User: The target is a transcriptional accessory protein from bacteria, and the sequence may cover only one domain of it.
Target sequence: MAFPLDPRDKIETFEFDPRVKTPEDLVTGMELPGIVTNITNFGAFVDIGVHQDGLVHISQLAYRFVKDPNEVVKLHQHVRVKVLEVDRRRHRISLTMKF
The starting binder is an 89-residue minibinder.
Starting binder sequence: PRELRRARRLLRRMLAEAEDPEERRMLRRAIRRVRRMIRRAEREGEGPGRERRRRFYLRLLMAVSTGSDLVAEGMDPLVFAANILNMMQ

A model of the two together, with the target as the first chain:
């Protein structure tokens, strides 16, 4: 008798990092979980749970040349990112996946 | 909404400097869509979904701002305009 595989064995839950709730909580070098919210030819937008998306510039997606960000990430994908810079005046959160 | 007006201002600046007819057509289309979003946002005010809309407006502004810098550095402006239009679908 063979038991069917439990589909929950492959399910990964997603939770934002509880250390951060707003952009003011971010510190350069923080490693955070995120969800890809938009992909453009110049990078991927990622929700990291601070009420403002960050951007992973295309040069920060991988340690190789990336011509099309869709080769590296997909919409709604769970990713890990590191904070490079927070510019509150310009409302920019710069992220990287190269670490 | 403040974020959308800033994005529109950047797009208008790009249009003022654009010479290629296709680039101009795409930029005008993008500006028109942003204008419609501004009018809709003003009618909806502070109602439900305000936070979700604000996050999208910020994302659009960040994309226009970053993309305009990249176009100035040599990115194809038609690629930029297509990406912005696609975000507003």
């Amino acid at each position: 008798m063979a038991f069917p595989l439990d589909p929950r064995d492959k399910i990964e839950t997603f939770e934002f990092d509880p250390r951060v709730k707003t952009p003011e909580d971010l510190v350069t070098g923080m490693e955070l979980p995120g969800i890809v919210t938009n992909i453009t030819n110049f990078g991927a937008f990622v929700d990291i749970g601070v009420h403002q998306d960050g951007l992973v510039h295309i040069s920060q997606l991988a340690y190789r040349f990336v011509k099309d960000p869709n080769e590296v990430v997909k919409l709604h994908q769970h990713v890990r990112v590191k904070v490079l810079e927070v510019d509150r005046r310009r409302h920019r959160i710069s992220l990287t996946m190269k670490f | 909404p403040r974020e959308l007006r800033r994005a529109r201002r950047l797009l208008r600046r790009m249009l003022a400097e654009a010479e290629d007819p296709e680039e101009r057509r795409m930029l005008r289309r993008a500006i028109r869509r942003v204008r419609r979003m501004i009018r809709r946002a003003e009618r909806e005010g502070e109602g439900p979904g305000r936070e979700r809309r604000r996050r999208f407006y910020l994302r659009l502004l960040m994309a226009v701002s970053t993309g305009s810098d990249l176009v100035a550095e040599g990115m194809d402006p038609l690629v930029f305009a297509a990406n912005i239009l696609n975000m507003m679908q």
Where on the target does it sit, and what holds it there?

Advisor: It sits on a patch built mostly from strands and the loops between them. The target's strands supply T37, N38, T40, F45, D47, G54, L55, H57, H91, R92 and I93, its loops supply N41, F42, H51, Q52 and D53, and R89 comes from a helix. The patch therefore mixes exposed aromatics (F42, F45), acids (D47, D53), a base (R92) and polar groups (N38, N41).

The binder covers it with its third and fourth helices and the loop between them. On helix 3, R55 and R59 form salt bridges with the target's acids, while M62, A63, T66 and L70 touch its greasy side chains. The loop's M75 meets F42. On helix 4, N83 hydrogen-bonds to N41. All of this, and every statement about binding that follows, comes from structure prediction; none of it has been measured in a laboratory.

User: Start with position 66, on helix 3. T66I: keep or toss, binding-wise?

Advisor: Keep; binding is predicted to improve. In the starting design, the binder's T66 touches the target's F42 and L55. I66 holds both and adds R92, and the neighbouring R59 gains a hydrogen bond to T37. A likely reason is that isoleucine offers more greasy surface than threonine to a phenylalanine and a leucine. The incumbent now carries I66.

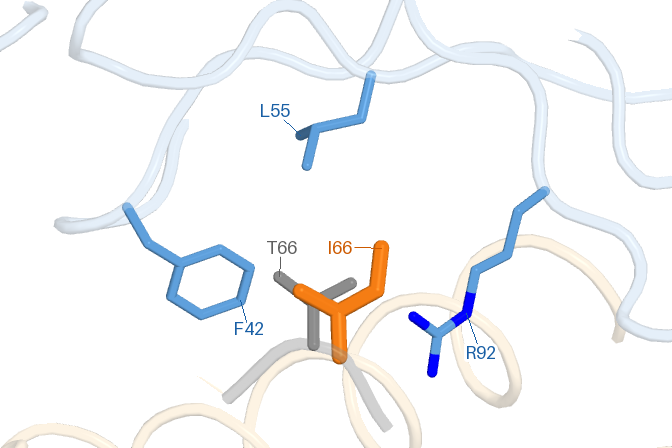
Close-up of T66I, with the old side chain in gray, the new one in orange and the target's F42, L55 and R92 in blue. Dashes in these pictures mark polar contacts in a single prediction; some don't hold up in repeat predictions, and the text doesn't count them.

User: Next is R59, near the middle of the same helix. Can the R59Y variant out-bind the incumbent?

Advisor: No, it falls well short in the prediction. In the incumbent, the binder's R59 does several jobs: it forms a salt bridge with the target's D53, hydrogen-bonds to T37 and N38, and lies against F45. Y59 isn't placed with any confidence, so its new contacts can't be read. What can be said is that tyrosine has no positive charge to pair with D53, which probably accounts for part of the loss. R59 stays.

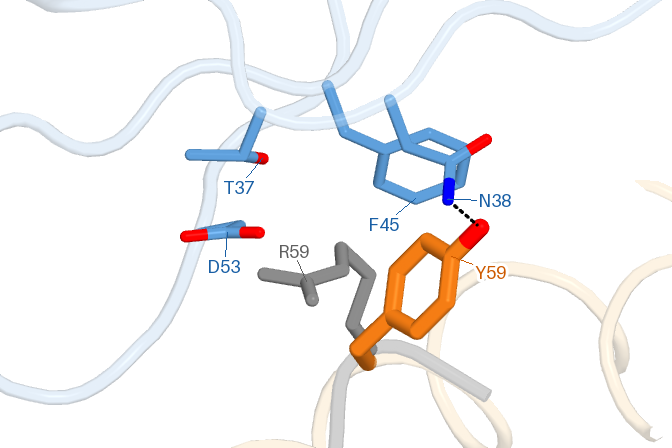
Close-up of R59Y, with the target's T37, N38, F45 and D53.

User: What about A63, one helical turn further along? If A63M were made, would you call the result a stronger or weaker binder?

Advisor: Weaker, by a large predicted margin. A63 is small and rests on the target's F45. M63 actually reaches more of the target, touching T40, F42 and F45, and the binder's M62 picks up I93. The cost shows up nearby: R59 loses its hydrogen bonds to T37 and N38, and N83 loses its contact with T40. Methionine is much bulkier than alanine, so it may be crowding its neighbours out of place. The incumbent keeps A63.

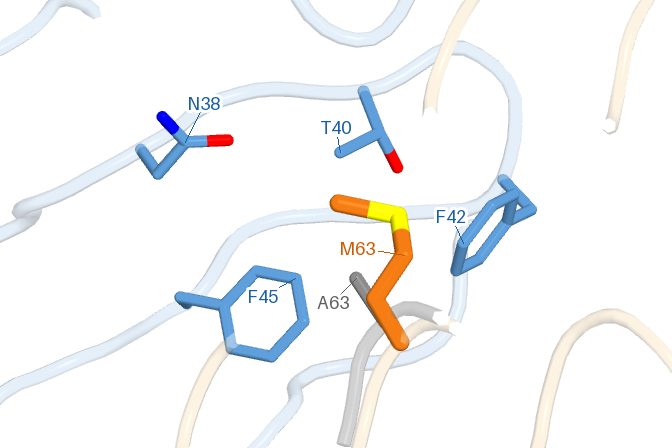
Close-up of A63M, with the target's N38, T40, F42 and F45.

User: Over to helix 4, then. N83L: keep or toss, binding-wise?

Advisor: Toss; binding is predicted to worsen. The incumbent's N83 touches T40 and N41 on the target, and its side chain hydrogen-bonds to N41, both to the backbone and to the side chain. L83 swaps that for greasy contact with T40 and F42. R59 also loses its hydrogen bond to N38 and its contacts with N38 and D53. Leucine can't hydrogen-bond through its side chain, so N41 is probably left without its partner. The replacement isn't carried forward.

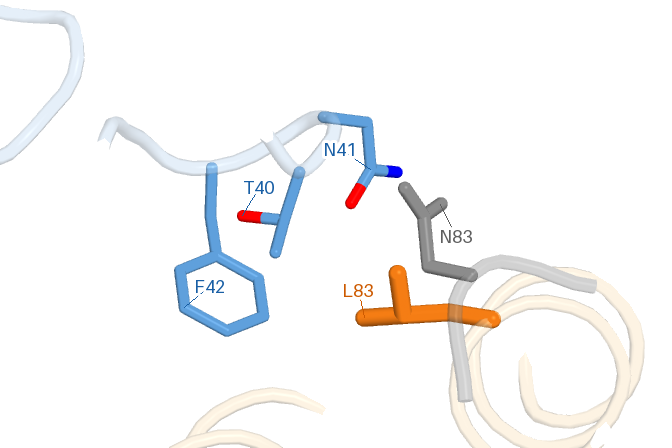
Close-up of N83L, with the target's T40, N41 and F42.

User: Same position, but a small polar residue. Can the N83S mutant out-bind the incumbent?

Advisor: No, it ties; the two are predicted to bind about equally well. S83 gives up the hydrogen bond to N41's backbone and the contact with T40, but it keeps a hydrogen bond to N41 and touches F42. Serine is small and polar like asparagine, and keeping one polar link to N41 may be enough here. With no gain predicted, N83 remains in the incumbent.

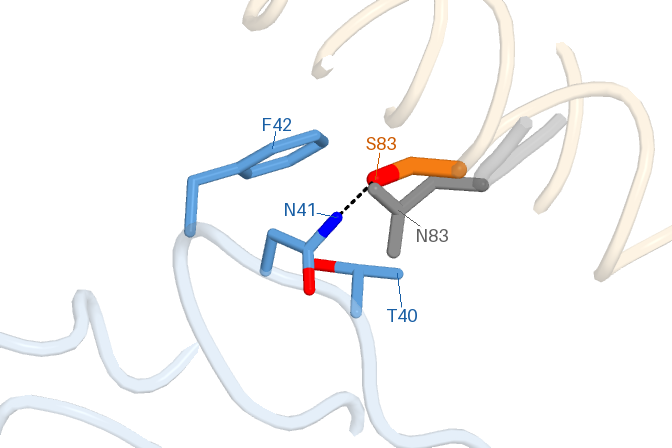
Close-up of N83S, with the target's T40, N41 and F42.

User: Histidine is polar too. If N83H were made, would you call the result a stronger or weaker binder?

Advisor: Weaker, and the predicted drop is large. H83 keeps only the contact with the target's T40; both hydrogen bonds to N41 disappear. Elsewhere, R59 loses its hydrogen bonds to T37 and N38, while the binder's R6 gains one to the backbone of R89. Histidine can hydrogen-bond in principle, so polarity alone isn't enough. Its bulkier ring may simply not suit this spot. The incumbent is unchanged.

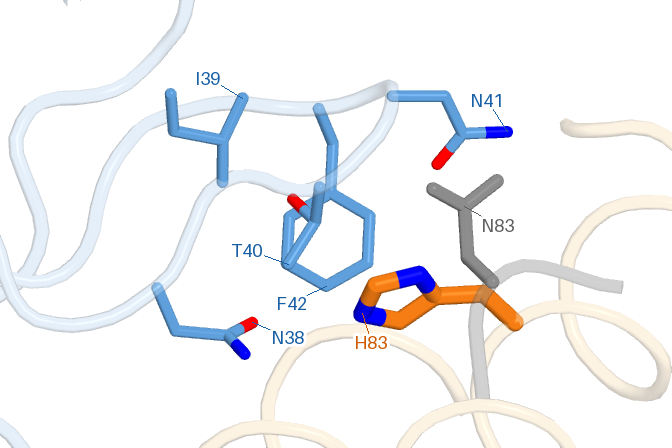
Close-up of N83H, with the target's N38, T40, N41 and F42 among the residues drawn.

User: One turn further along helix 4 is M87. M87H: keep or toss, binding-wise?

Advisor: Toss; binding is predicted to become much worse. The incumbent's M87 lies against the target's N38. H87 makes only marginal contact with N38 and F45, and R59 loses its hydrogen bonds to T37 and N38. The binder's L61 gains a contact with H91, which evidently doesn't make up for this. Histidine is more polar and less flexible than methionine, so it is probably a poorer space-filler at this edge. M87 stays.

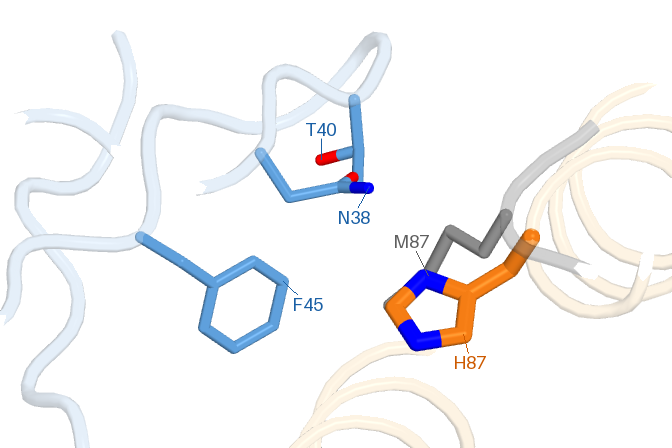
Close-up of M87H, with the target's N38, T40 and F45.

User: Now the near end of helix 3, where E51 sits. Can the E51R variant out-bind the incumbent?

Advisor: No, it ties; predicted binding is essentially unaffected. E51 hydrogen-bonds to the target's H51, a loop residue that happens to share its number. R51 has only a glancing contact with that histidine. Even reversing the charge costs nothing noticeable, which suggests that this hydrogen bond contributes little. The incumbent keeps E51, since a tie is no reason to change it.

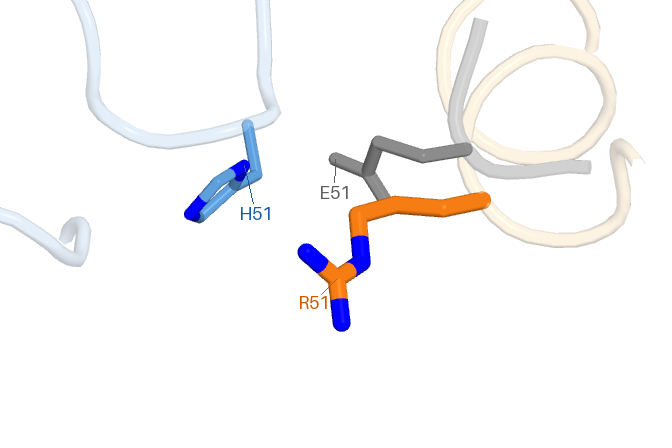
Close-up of E51R, with the target's H51.

User: Back to position 63, with a charged side chain. If A63K were made, would you call the result a stronger or weaker binder?

Advisor: Weaker, by a wide predicted margin. A63 sits against the target's F45, and K63 has no reliably predicted position, so there are no new contacts to interpret. Lysine is long and positively charged, and neither property suits a small site facing an aromatic ring. That is an inference from chemistry, not something the model shows directly. A63 holds its place.

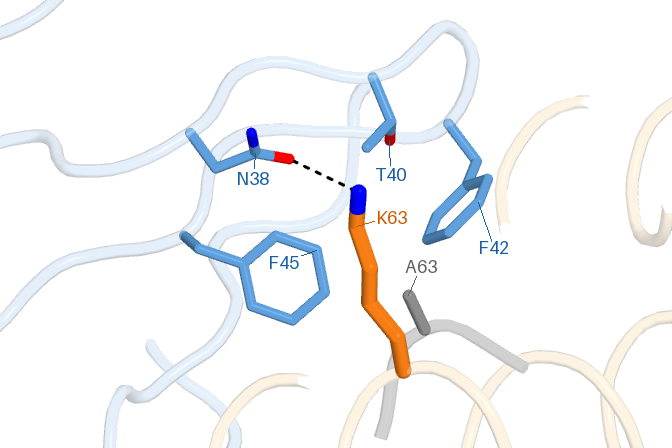
Close-up of A63K, with the target's N38, T40, F42 and F45.

User: Then the loop between the helices, at M75. M75V: keep or toss, binding-wise?

Advisor: Toss; the prediction is for worse binding. M75 reaches the target's F42, whereas V75 has no lasting contact with the target at all. Valine is greasy too, but shorter, so it probably can't span the gap that methionine does. The incumbent goes on with M75.

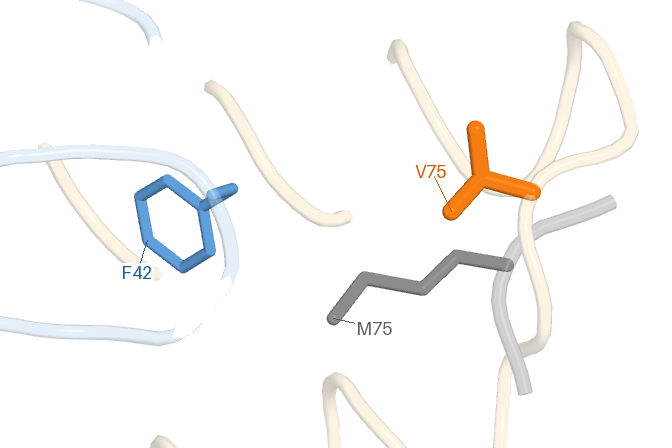
Close-up of M75V, with the target's F42.

User: And a greasy, branched side chain at 63? Can the A63L mutant out-bind the incumbent?

Advisor: No, it falls far short in the prediction. L63 keeps A63's contact with F45 and adds F42, and the binder's M87 also gains F45. Against that, R59 loses its hydrogen bond to N38 and its contact there, and M62 loses G54. As with methionine, more contact at 63 itself comes with losses around it, which fits the idea that there is little room to spare. The replacement is dropped.

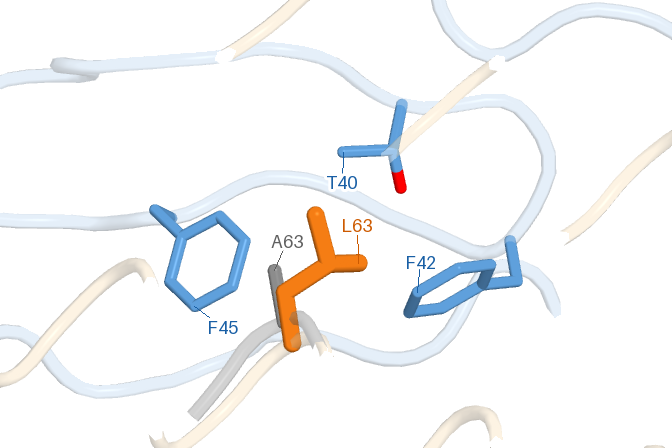
Close-up of A63L, with the target's T40, F42 and F45.

User: Position 83 again, this time with a long, charged residue. If N83R were made, would you call the result a stronger or weaker binder?

Advisor: Weaker, with a large predicted loss. R83 still touches the target's N41 but has no hydrogen bond to it. R59 loses its hydrogen bonds to T37 and N38, and V79 loses its contact with N41; R6 gains a hydrogen bond to the backbone of R89. Arginine can hydrogen-bond, so its size is the likelier problem. N83 remains.

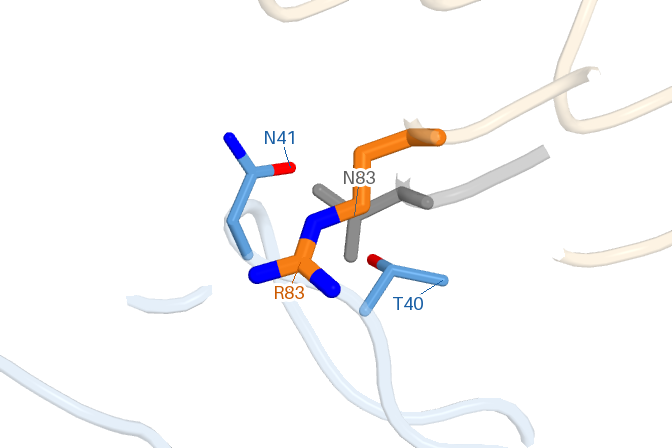
Close-up of N83R, with the target's T40 and N41.

User: M62 sits beside A63 on helix 3. M62F: keep or toss, binding-wise?

Advisor: Keep; binding is predicted to improve by a large margin. M62 touches the target's F45, G54, L55 and R92. F62 holds on to F45, L55 and R92, and trades G54 for I93. Around it, R55 gains contacts with Q52 and D53, and A63 gains F42, though R59 loses its hydrogen bond to T37. An aromatic ring suits a pocket lined by a phenylalanine, a leucine and an isoleucine, and it can also sit well beside a positively charged arginine. The incumbent now carries both I66 and F62.

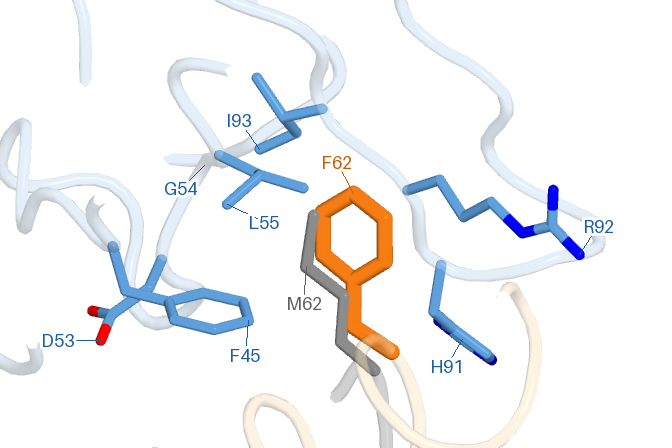
Close-up of M62F, with the target's F45, D53, G54, L55, H91, R92 and I93.

User: With F62 in place, can the A63V variant out-bind the new incumbent?

Advisor: No, it is predicted to fall far short. V63 touches the same two target residues as A63, F42 and F45, so its own contacts don't explain the drop. The visible losses are at neighbours: R55 no longer touches Q52 or D53, and R59 loses its hydrogen bond to N38. Valine is only modestly larger than alanine, so if size is the cause, the tolerance here is tight. A63 stays.

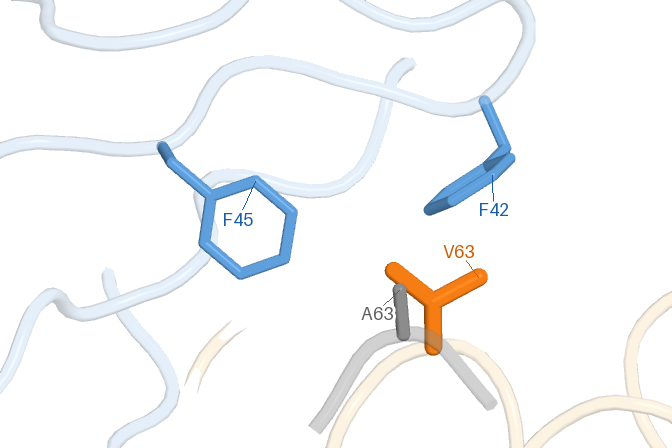
Close-up of A63V, with the target's F42 and F45.

User: Back to the loop, with an aromatic residue. If M75Y were made, would you call the result a stronger or weaker binder?

Advisor: Weaker, by a large predicted margin. M75 now touches the target's N41 and F42; Y75 keeps F42 but loses N41. R55 again loses Q52 and D53, and A63 loses F42, while M87 gains N38. Tyrosine is bulkier and stiffer than methionine, which may disturb the fit, but the contacts only partly account for so big a drop. The incumbent doesn't change.

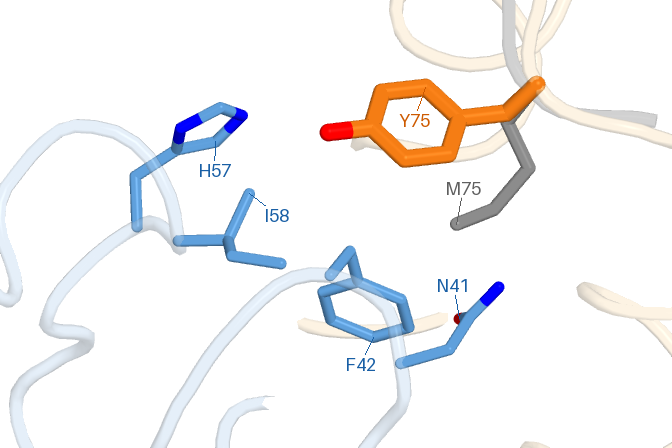
Close-up of M75Y, with the target's N41, F42, H57 and I58.

User: What about going smaller at 63? A63G: keep or toss, binding-wise?

Advisor: Toss; binding is predicted to worsen. G63 has only a faint contact with F42 and F45, where A63 rests firmly on both. I66 gains L55, but R55 loses Q52 and D53, and R59 loses its hydrogen bond to N38. Glycine has no side chain to fill the space, and it also tends to loosen a helix; either could contribute. The incumbent keeps its alanine.

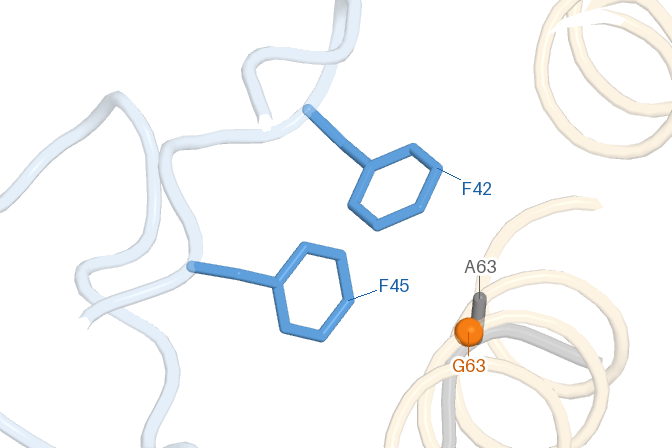
Close-up of A63G, with the target's F42 and F45.

User: So which design is the best overall, and how does it compare with the start?

Advisor: It is the incumbent carrying T66I and M62F, and it is predicted to bind far better than the starting design. Whether it binds in reality is unknown.
Best design sequence: PRELRRARRLLRRMLAEAEDPEERRMLRRAIRRVRRMIRRAEREGEGPGRERRRRFYLRLLFAVSIGSDLVAEGMDPLVFAANILNMMQ

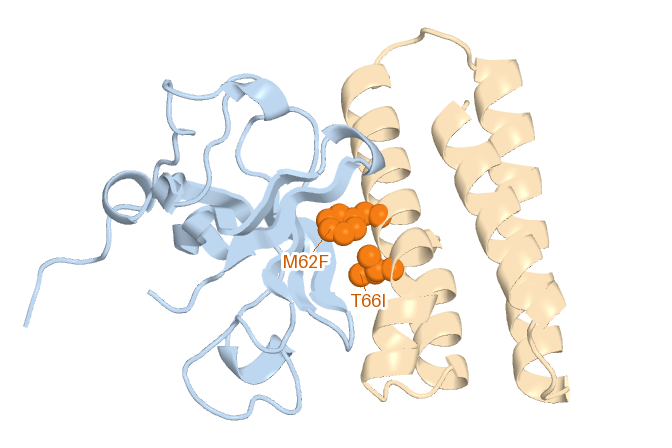
The whole final complex, with the target in pale blue, the binder in pale orange and the side chains that differ from the start as orange spheres.

User: What does this target want from a binder?

Advisor: The predictions favor a helix that presents greasy side chains to the target's F42, F45, L55 and I93, flanked by arginines for its acids. At 62, phenylalanine is favored over methionine, and at 66, isoleucine over threonine.

Position 63 wants alanine. Valine, leucine, methionine and lysine are all predicted to be much worse, and glycine is worse too, so avoid both bulk and an empty space there. Extra contacts at that position are no sign of better binding.

R59 should stay an arginine as far as the one replacement there shows: it pairs with D53 and hydrogen-bonds to N38. R55 bridges D47 and D53 and looks important by its contacts, but no replacement probes it. The same caution applies to L58, S65, L70 and V79.

Position 83 favors a small polar side chain that can hydrogen-bond to N41. Asparagine and serine are predicted to be equivalent, leucine is worse, and histidine and arginine are much worse. At 75 and 87, methionine is the best residue seen: valine and tyrosine lose out at 75, as does histidine at 87. Position 51 is tolerant, since glutamate and arginine come out level, which leaves it free for other design needs.

The broader lesson is to judge a replacement by its neighbours as well as by its own contacts. Many of the weaker mutants also lose contacts made by R55 or R59, though the predictions can't say whether those losses cause the weaker binding or merely accompany it.